# Antibody Fv design against a *Niameybacter* nucleotidyltransferase domain-containing protein

Target sequence (possibly one domain of the protein): MINLPQRFVKDIHSVIDILSTNIEHHLVEIILFGSCARGELKTGSDIDLLIITDKPIDTHEERGRIRDLVDLYNVDLVFYTQEVFEASTSLFVKNIKRDGISLWKEGKRCEAI

Starting Fv, numbered sequentially along each chain: VH: EVQLVESGGGLVQPGGSLRLSCAASGFTFISYLIHWVRQAPGKGLEWVGLINPQHGKTIYDPKFQDRATISADNSKNTAYLQMNSLRAEDTAVYYCARMDGDKSHYWGQGTLVTVSS VL: DIQMTQSPSSLSASVGDRVTITCRASRDIDDDLNWYQQKPGKAPKVLIYYADDLAEGVPSRFSGSGSGTDYTLTISSLQPEDFATYYCLQYKDKLLTFGQGTKVEIK

The two are predicted to dock like this:
């Protein structure tokens, strides 16, 4: 269990609700990464979420609508397909595999927060 | 078959209050932002604010922040705009809309609010 | 707060003319801009979203272009049904702002 300010926890839960309402049947996993996942929280820190899906969510309409909903909260989204995430050798993905905290997987919230 | 229907407009005295309704149908109400936009006679479009009905989160143009309240009743698929302390310059047609970032936008037909001296 | 300056405020044109309308944002809006058409007594109708994407059911004579702070709506060959008022809308930050409008009138 990670210790985040309550406003961050509320924003994360709201965004998980948005994603599960709107793309649940393609949603594989939501991973917290960046400074919040490493416990390096500063004033003005953004919440960084990696959204893993079973296929691309890539049209302006889908990403635009979801972006507009999520933009009401202080959360940044990054989208990966499961195939790309599992195959990646980038430092970005390596850091997430090391430090990331799973928040939602396979239809249910994780108890990490 | 998406529809937005505004109601609740009419004649109001200065200093009065009014609550406008935006009845929505044909889409999953909690999955879209609902915006309020107004247009004074002979003038341009003016954004008032928005709501995300899923959580009730709202954003307002600062000029309305102190006297506008946007809300939603998800059991009725309806958004509301409450306006207080009305003035003559608030005379306008008020629209609700699903807009921004989407290839298809839907606007109601509008409801006229007249604030008479 | 992002200001949108739309020009011209009005123009006169003939059927078949190429018409251009511009919007300038007070800062970079990263293509978060829509164009709307409004006829008297009617609600606005979206023409272009995300600066250059044609909305559903909109004729291909309408196109959007631009980036950063400068955006343009083009009507390649004006038709009788295109005489209307046109508005841009920015949504880069959470506070949305319309341009002042451009009235397109028959010459």
């Amino acid at each position: 269990m990670i210790n985040l300010p309550q406003r961050f926890v509320k924003d994360i839960h709201s965004v998980i609700d948005i994603l599960s309402t709107n793309i649940e049947h393609h949603l594989v996993e939501i991973i917290l990464f960046g400074s919040c996942a490493r416990g390096e929280l500063k004033t003005g820190s953004d919440i960084d979420l990696l959204i893993i899906t079973d296929k691309p969510i890539d049209t302006h309409e889908e990403r635009g609508r979801i972006r507009d909903l999520v933009d009401l909260y202080n959360v940044d989204l990054v989208f990966y397909t499961q195939e790309v995430f599992e195959a990646s050798t980038s430092l970005f993905v390596k850091n997430i595999k090391r430090d990331g905290i799973s928040l939602w997987k396979e239809g249910k919230r994780c108890e990490a927060i | 078959e998406v529809q937005l229907v505004e109601s609740g407009g009419g004649l109001v005295q200065p200093g009065g209050s009014l609550r406008l309704s935006c009845a929505a149908s044909g889409f999953t109400f909690i999955s879209y932002l609902i915006h309020w936009v107004r247009q004074a006679p002979g003038k341009g479009l003016e954004w008032v604010g928005l709501i995300n009905p899923q959580h009730g989160k709202t954003i307002y143009d600062p000029k309305f922040q102190d006297r506008a309240t946007i809300s939603a009743d998800n059991s009725k698929n309806t958004a509301y705009l409450q306006m207080n302390s009305l003035r003559a310059e608030d005379t306008a047609v008020y629209y609700c809309a699903r807009m921004d970032g989407d290839k298809s936008h839907y606007w109601g037909q509008g409801t006229l609010v007249t604030v008479s001296s | 707060d992002i200001q949108m300056t739309q020009s011209p405020s009005s123009l006169s044109a003939s059927v078949g003319d190429r018409v251009t309308i511009t919007c300038r944002a007070s800062r970079d809006i990263d293509d978060d801009l829509n164009w709307y058409q409004q006829k008297p007594g009617k609600a606005p109708k979206v023409l272009i979203y995300y600066a250059d994407d044609l909305a559903e059911g909109v004729p291909s004579r309408f196109s959007g272009s631009g980036s950063g702070t400068d955006y343009t709506l083009t009507i390649s060959s004006l038709q009788p049904e295109d005489f209307a008022t046109y508005y841009c809308l920015q949504y880069k930050d959470k506070l949305l702002t319309f341009g002042q409008g451009t009235k397109v009138e028959i010459k």

All structures and outcomes here are a prediction model's reading of the interface, not laboratory measurements.

## CDR-H1 and CDR-H2

With leucine in place of VH His55 and serine in place of VH Met99, the first variant was predicted to bind worse than the starting baseline. Leucine still rested against the target's Ser14 and Ile18, but could not make histidine's hydrogen bonds to Asp17 and Tyr73. That loss may have outweighed a new hydrogen bond from the serine to target Asp68.

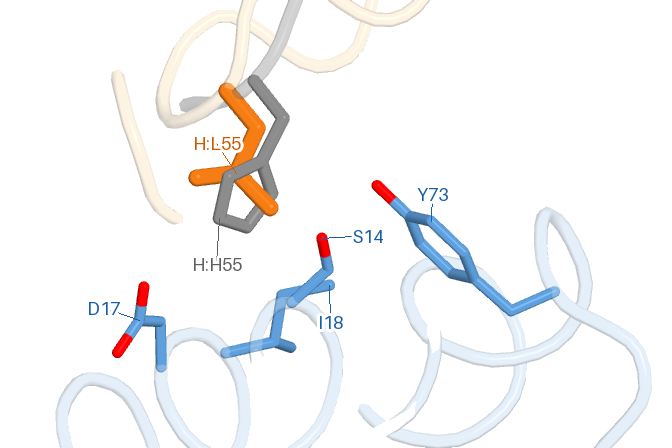
Leucine in place of VH His55 near target Ser14, Asp17, Ile18 and Tyr73, with the old side chain gray, the new one orange and the target blue. Dashes in these pictures mark polar contacts in a single prediction; the text follows the consensus of the predictions, so the two can differ.

Isoleucine in place of VH Leu50 and tyrosine in place of VH His55 gave a much weaker expected binder. Leucine had touched target Leu72, and histidine had bonded to Asp17 and Tyr73. The variant could not be placed reliably, so contacts offered no explanation.

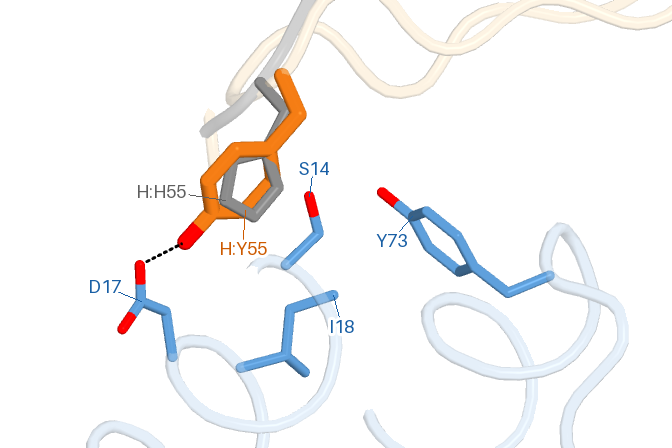
Tyrosine in place of VH His55, with target Ser14, Asp17, Ile18 and Tyr73.

The next variant had lysine in place of VH Ser31, histidine in place of VH Tyr32 and serine in place of VH Asn52. The modelled interface improved, and this became the baseline. Where Ser31 had hydrogen-bonded to target Asn22, the longer lysine lay along Thr21 and Asn22 and formed a salt bridge with Glu24, a plausible source of the gain. The backbone bond to target Arg65 survived, and VH His32 met that arginine as tyrosine had. VH Ser52 only grazed target Leu69 and Leu72, and VH His55 lost its bond to Tyr73.

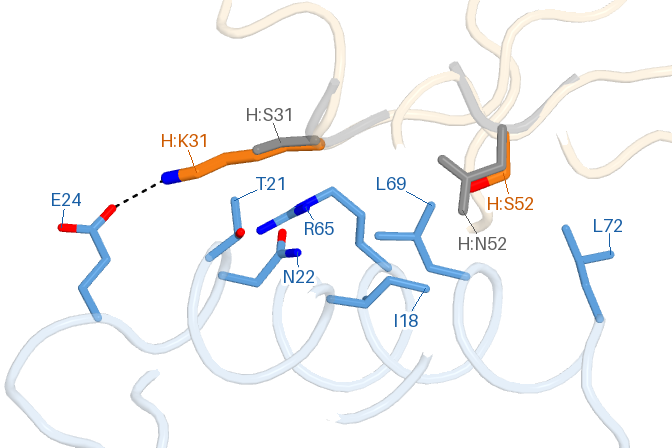
Lysine in place of VH Ser31 and serine in place of VH Asn52, with target Thr21, Asn22, Glu24 and Leu72.

Tyrosine in place of VH His32, valine in place of VH Ser52 and glutamate in place of VH His55 were together predicted to bind worse. Glutamate hydrogen-bonded to target Ser14, but set a negative charge beside Asp17, histidine's former partner, so repulsion was a likely cost. Valine made only faint contacts, and tyrosine kept the contact with target Arg65.

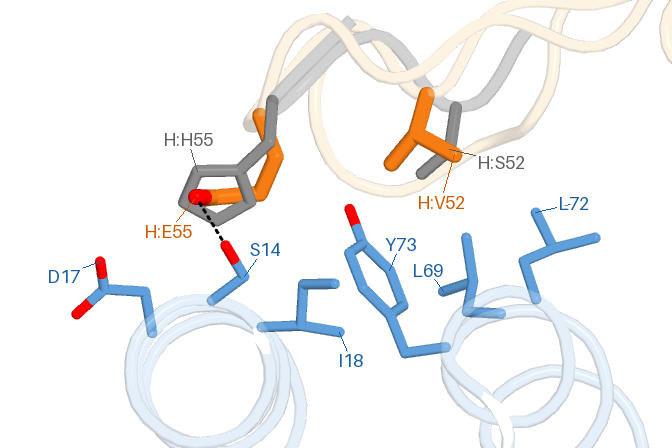
Glutamate in place of VH His55 and valine in place of VH Ser52, with target Ser14, Asp17, Ile18 and Leu72.

## CDR-H3 and neighboring loops

With leucine in place of VH Met99 and alanine in place of VH Asp100, the variant was expected to be a stronger binder and took over as the baseline. Both new residues merely brushed target Asp68. Asp100's contact with target Arg65 disappeared, but VH Gly101 gained a backbone-to-backbone hydrogen bond with that arginine and VH Asp102 settled against it. Asp100 had sat close to Asp68 in the starting design, so removing its charge may have let the loop fit more comfortably.

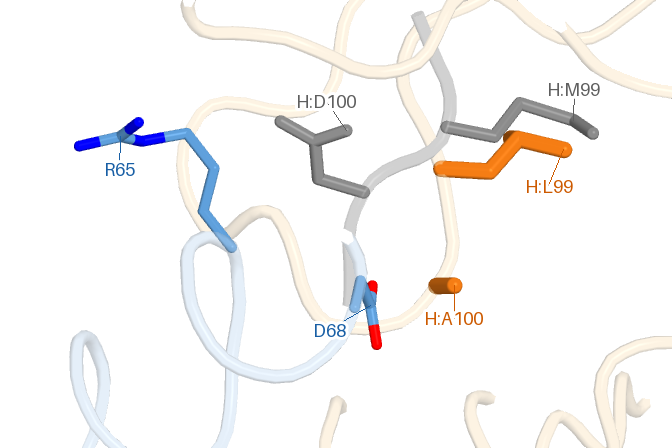
Alanine in place of VH Asp100 and leucine in place of VH Met99, with target Arg65 and Asp68.

The modelled interface deteriorated with leucine in place of VH Asp102, phenylalanine in place of VL Tyr49 and asparagine in place of VL Asp53. Leucine still touched target Arg65 but could not complement its charge, and asparagine lost aspartate's hydrogen bond to target His60. VH Gly101's backbone bond to Arg65 also went. VL position 49 had no lasting target contact either way.

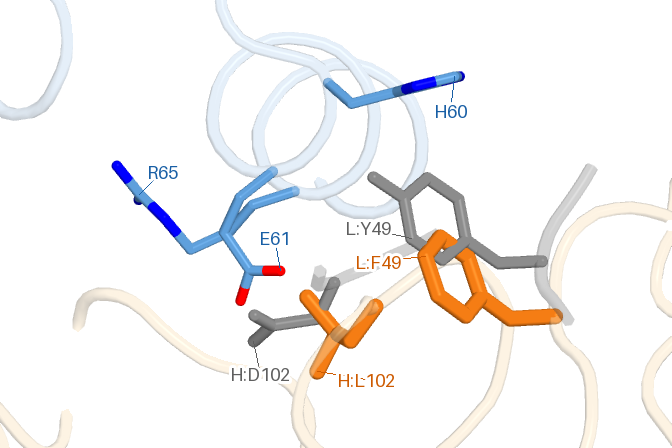
Leucine in place of VH Asp102 and phenylalanine in place of VL Tyr49, with target His60, Glu61 and Arg65.

A variant with proline in place of VH Lys31, isoleucine in place of VH Leu33 and serine in place of VH Gly101 was predicted to bind far worse. Proline kept the backbone bond to target Arg65 but gave up the Glu24 salt bridge and the Thr21 contact, which VH Ile30 also lost. Isoleucine added a contact with target Leu72, and serine a hydrogen bond to Asp68, apparently too little to offset the losses in CDR-H1.

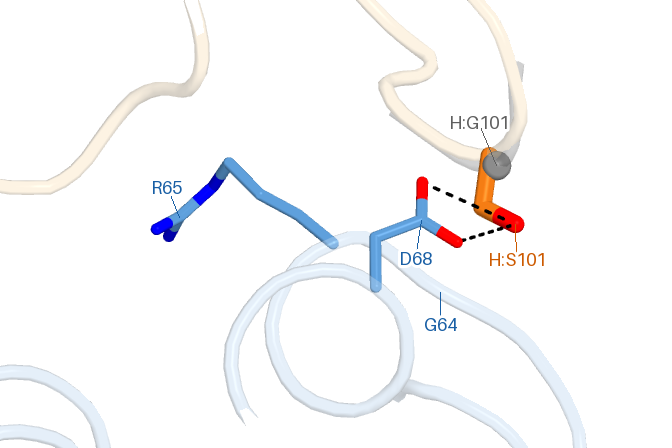
Serine in place of VH Gly101, with target Gly64, Arg65 and Asp68.

Serine in place of VH Lys31, tyrosine in place of VH Leu33 and threonine in place of VH Asp102 made a much weaker expected binder. No dependable binding position emerged. Serine could not supply lysine's charge to target Glu24, and tyrosine might have crowded leucine's spot against Asp68 and Leu69, but these remained conjectures.

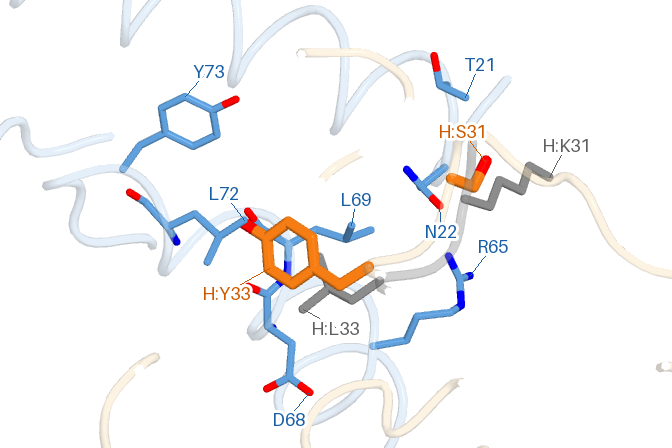
Serine in place of VH Lys31 and tyrosine in place of VH Leu33, laid onto the baseline pose near target Asn22, Arg65, Asp68 and Leu69.

## VH loops facing the target helices

With proline in place of VH Ile30 and serine in place of VH Gln54, the Fv was predicted to bind worse. Isoleucine had leaned on target Thr21, while glutamine had hydrogen-bonded to it and touched Ile18. Neither replacement held a target contact, probably for lack of reach, and VH Lys31 also slipped off Thr21.

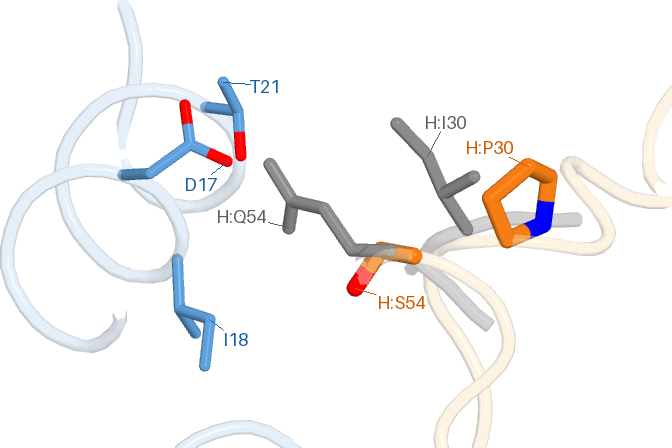
Serine in place of VH Gln54 and proline in place of VH Ile30, with target Asp17, Ile18 and Thr21.

Next came tyrosine in place of VH His32, valine in place of VH Leu50 and histidine in place of VH Gly101. The modelled interface improved, and all three entered the baseline. Histidine lost glycine's backbone bond to target Arg65 and kept the one to Asp68, while its ring lay against Gly64 and Asp68 and hydrogen-bonded to the latter. Tyrosine stayed on Arg65. The smaller valine only skimmed target Leu72, but VH Leu33 and VH Ile59 now reached it. Either the ring or this nonpolar rearrangement could have helped.

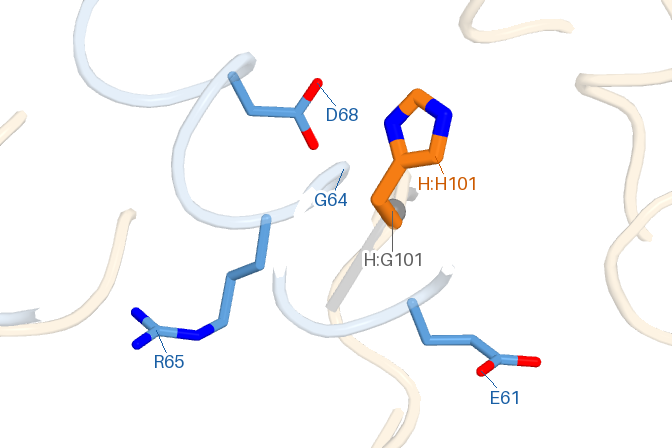
Histidine in place of VH Gly101, with target Glu61, Gly64, Arg65 and Asp68.

Glutamine in place of VH Ser52 and arginine in place of VH Gln54 yielded a weaker expected binder. The new glutamine met target Ile18, and arginine formed a salt bridge with Asp17. However, position 54 lost its hydrogen bond to target Thr21, and VH Lys31 left Thr21 and Asn22. The new charge pair seemed a poor trade for that hold on the helix.

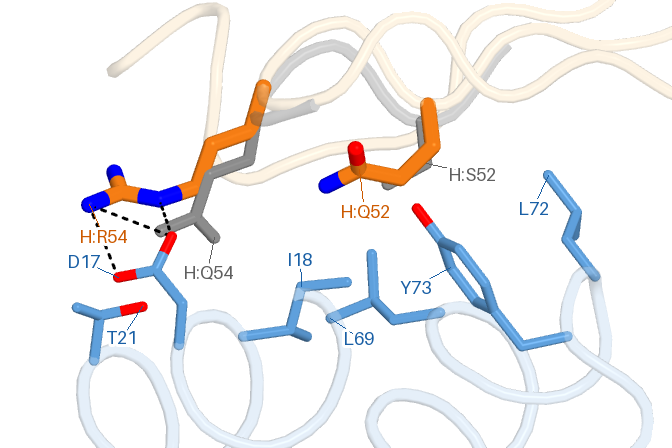
Arginine in place of VH Gln54 and glutamine in place of VH Ser52, with target Asp17, Ile18 and Thr21.

With leucine in place of VH Tyr32, lysine in place of VH Ile59 and proline in place of VL Tyr50, the modelled interface deteriorated sharply. Lysine and proline retained contacts with target Leu72 and His60, respectively. Leucine, though, lost tyrosine's contact with Arg65, and VH Lys31 lost its backbone bond there. This suggested that a ring at position 32 steadied CDR-H1. Salt bridges gained elsewhere did not rescue the variant.

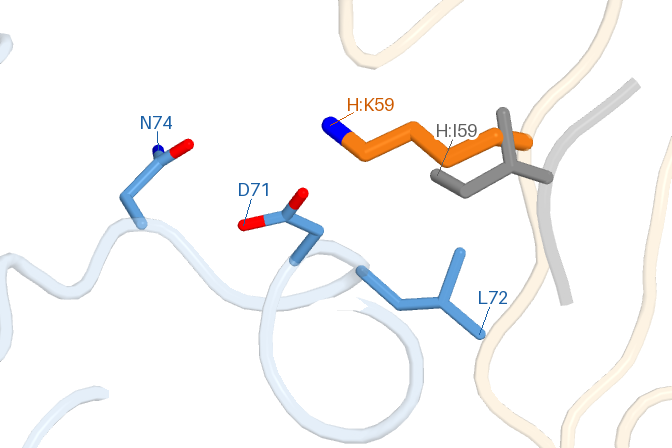
Lysine in place of VH Ile59, with target Asp71, Leu72 and Asn74.

The variant carrying phenylalanine in place of VH Val50, threonine in place of VH Ser52 and asparagine in place of VH Lys57 was predicted to bind far worse. Positions 50 and 52 gained no firm contact from their added bulk, and asparagine hydrogen-bonded to target Tyr73, which lysine had lain against. VH Leu33 lost target Leu72, perhaps through crowding, but the contacts did not fully explain so large a drop.

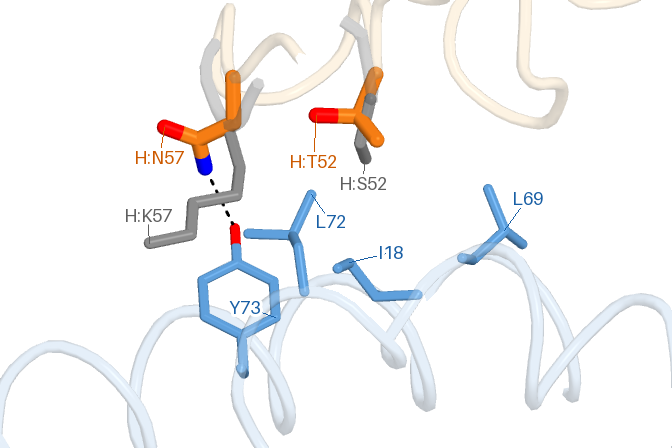
Asparagine in place of VH Lys57 and threonine in place of VH Ser52, with target Leu69, Leu72 and Tyr73.

Histidine in place of VH Gln54, proline in place of VH His55 and glycine in place of VH His101 produced a much weaker expected binder. Position 54 let go of target Ile18 and Thr21, proline lost the hydrogen bond to Asp17, and glycine retained only a backbone bond to Asp68. Stripping polar contacts from both loops at once probably accounted for the decline.

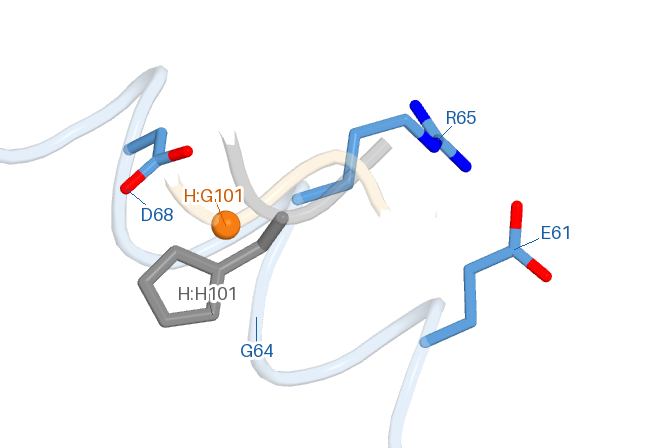
Glycine in place of VH His101, with target Glu61, Gly64, Arg65 and Asp68.

## Around target Arg65 and Leu72

The modelled interface deteriorated greatly with isoleucine in place of VH Tyr32, serine in place of VH Leu33 and asparagine in place of VH Asp102. The Fv shifted on the target. Isoleucine lost Arg65, and asparagine left it for Glu61 and Gly64. Serine hydrogen-bonded to target Asp71, abandoning leucine's contacts with Asp68, Leu69 and Leu72, and VH Lys31 lost its salt bridge. The replaced side chains had probably helped fix the Fv's orientation.

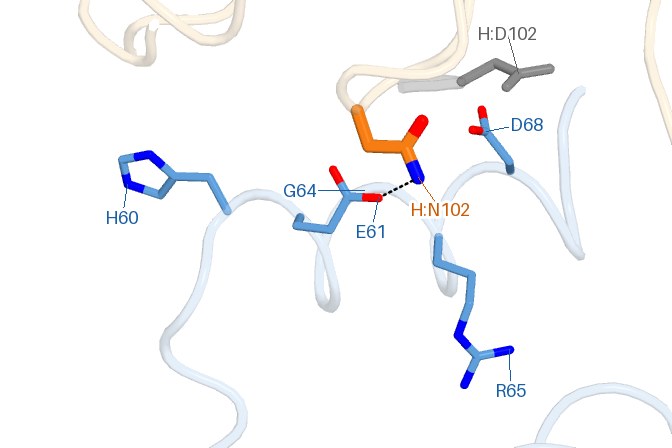
Asparagine in place of VH Asp102, with the baseline laid onto the new pose near target Glu61, Gly64 and Arg65.

With lysine in place of VH Tyr32, alanine in place of VH Ser52 and arginine in place of VH Lys57, the Fv was predicted to bind worse. Arginine kept target Leu72 and Tyr73 and added a salt bridge to Asp11, while alanine's contacts stayed faint. Lysine put a positive charge beside target Arg65, a likely penalty, and VH Asp102 lost touch with that arginine.

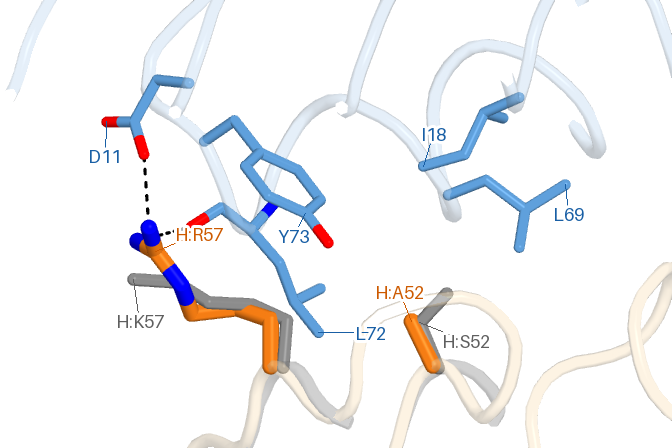
Arginine in place of VH Lys57 and alanine in place of VH Ser52, with target Asp11, Leu72 and Tyr73.

A variant with leucine in place of VH Asp102, phenylalanine in place of VL Tyr50 and methionine in place of VL Asp53 was expected to be a weaker binder. Leucine touched target Glu61 as well as Arg65, but phenylalanine lost tyrosine's contact with His60. Methionine removed a negative charge near Glu61 without finding a partner. These nonpolar residues may have suited this charged patch poorly.

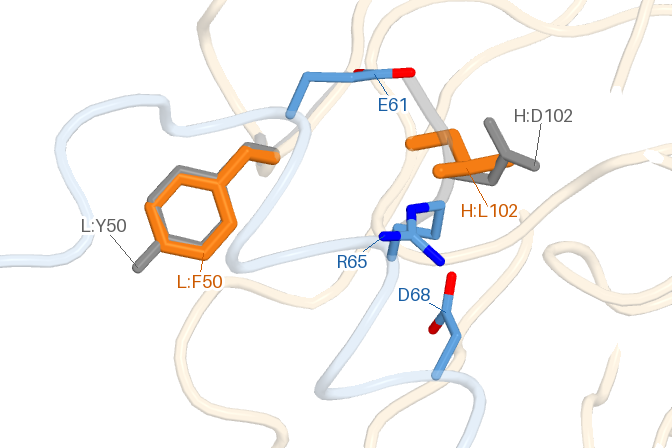
Leucine in place of VH Asp102 and phenylalanine in place of VL Tyr50, with the baseline laid onto the new pose near target Glu61, Arg65 and Asp68.

## The whole interface

The best design was the baseline that introduced VH His101. It differed from the start at VH Lys31, Val50, Ser52, Leu99, Ala100 and His101, had a confidently modelled interface and was predicted to bind far better.

Its sequence: VH: EVQLVESGGGLVQPGGSLRLSCAASGFTFIKYLIHWVRQAPGKGLEWVGVISPQHGKTIYDPKFQDRATISADNSKNTAYLQMNSLRAEDTAVYYCARLAHDKSHYWGQGTLVTVSS VL: DIQMTQSPSSLSASVGDRVTITCRASRDIDDDLNWYQQKPGKAPKVLIYYADDLAEGVPSRFSGSGSGTDYTLTISSLQPEDFATYYCLQYKDKLLTFGQGTKVEIK

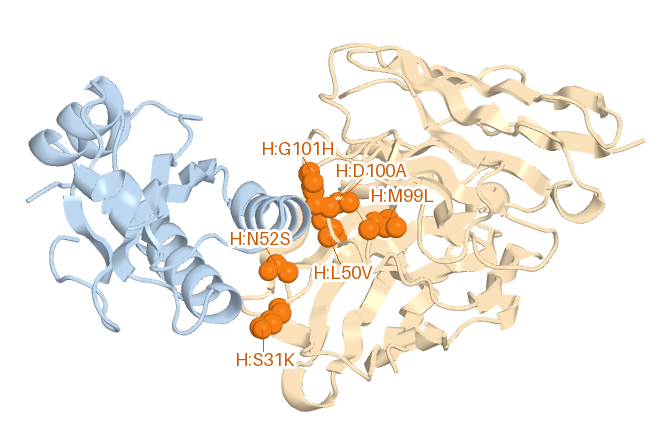
The final complex, with the target pale blue, the Fv pale orange and side chains that differ from the start as orange spheres.

Every variant combined substitutions, so preferences at single positions remained inferences. In CDR-H1, the predictions favored a long, positive side chain at VH 31 for target Glu24, an aromatic ring at VH 32 against Arg65, and leucine at VH 33 against Leu69 and Leu72. In CDR-H2, they favored the hydrogen-bonding VH Gln54 and His55 for target Thr21 and Asp17, small residues at VH 50 and 52, and VH Lys57 and Ile59 covering Leu72. In CDR-H3, they favored nonpolar residues at VH 99 and 100, histidine at VH 101 for target Asp68, and aspartate at VH 102 beside Arg65. VL Tyr50 and Lys94 added contacts with target His60 and Asn74, respectively.

The predictions argued against like charges beside target Asp17, Arg65 or Asp68, proline in the contacting loops, and extra bulk at VH 50 or 52. They also discouraged trading the hold on target Thr21 or Arg65 for a new salt bridge elsewhere.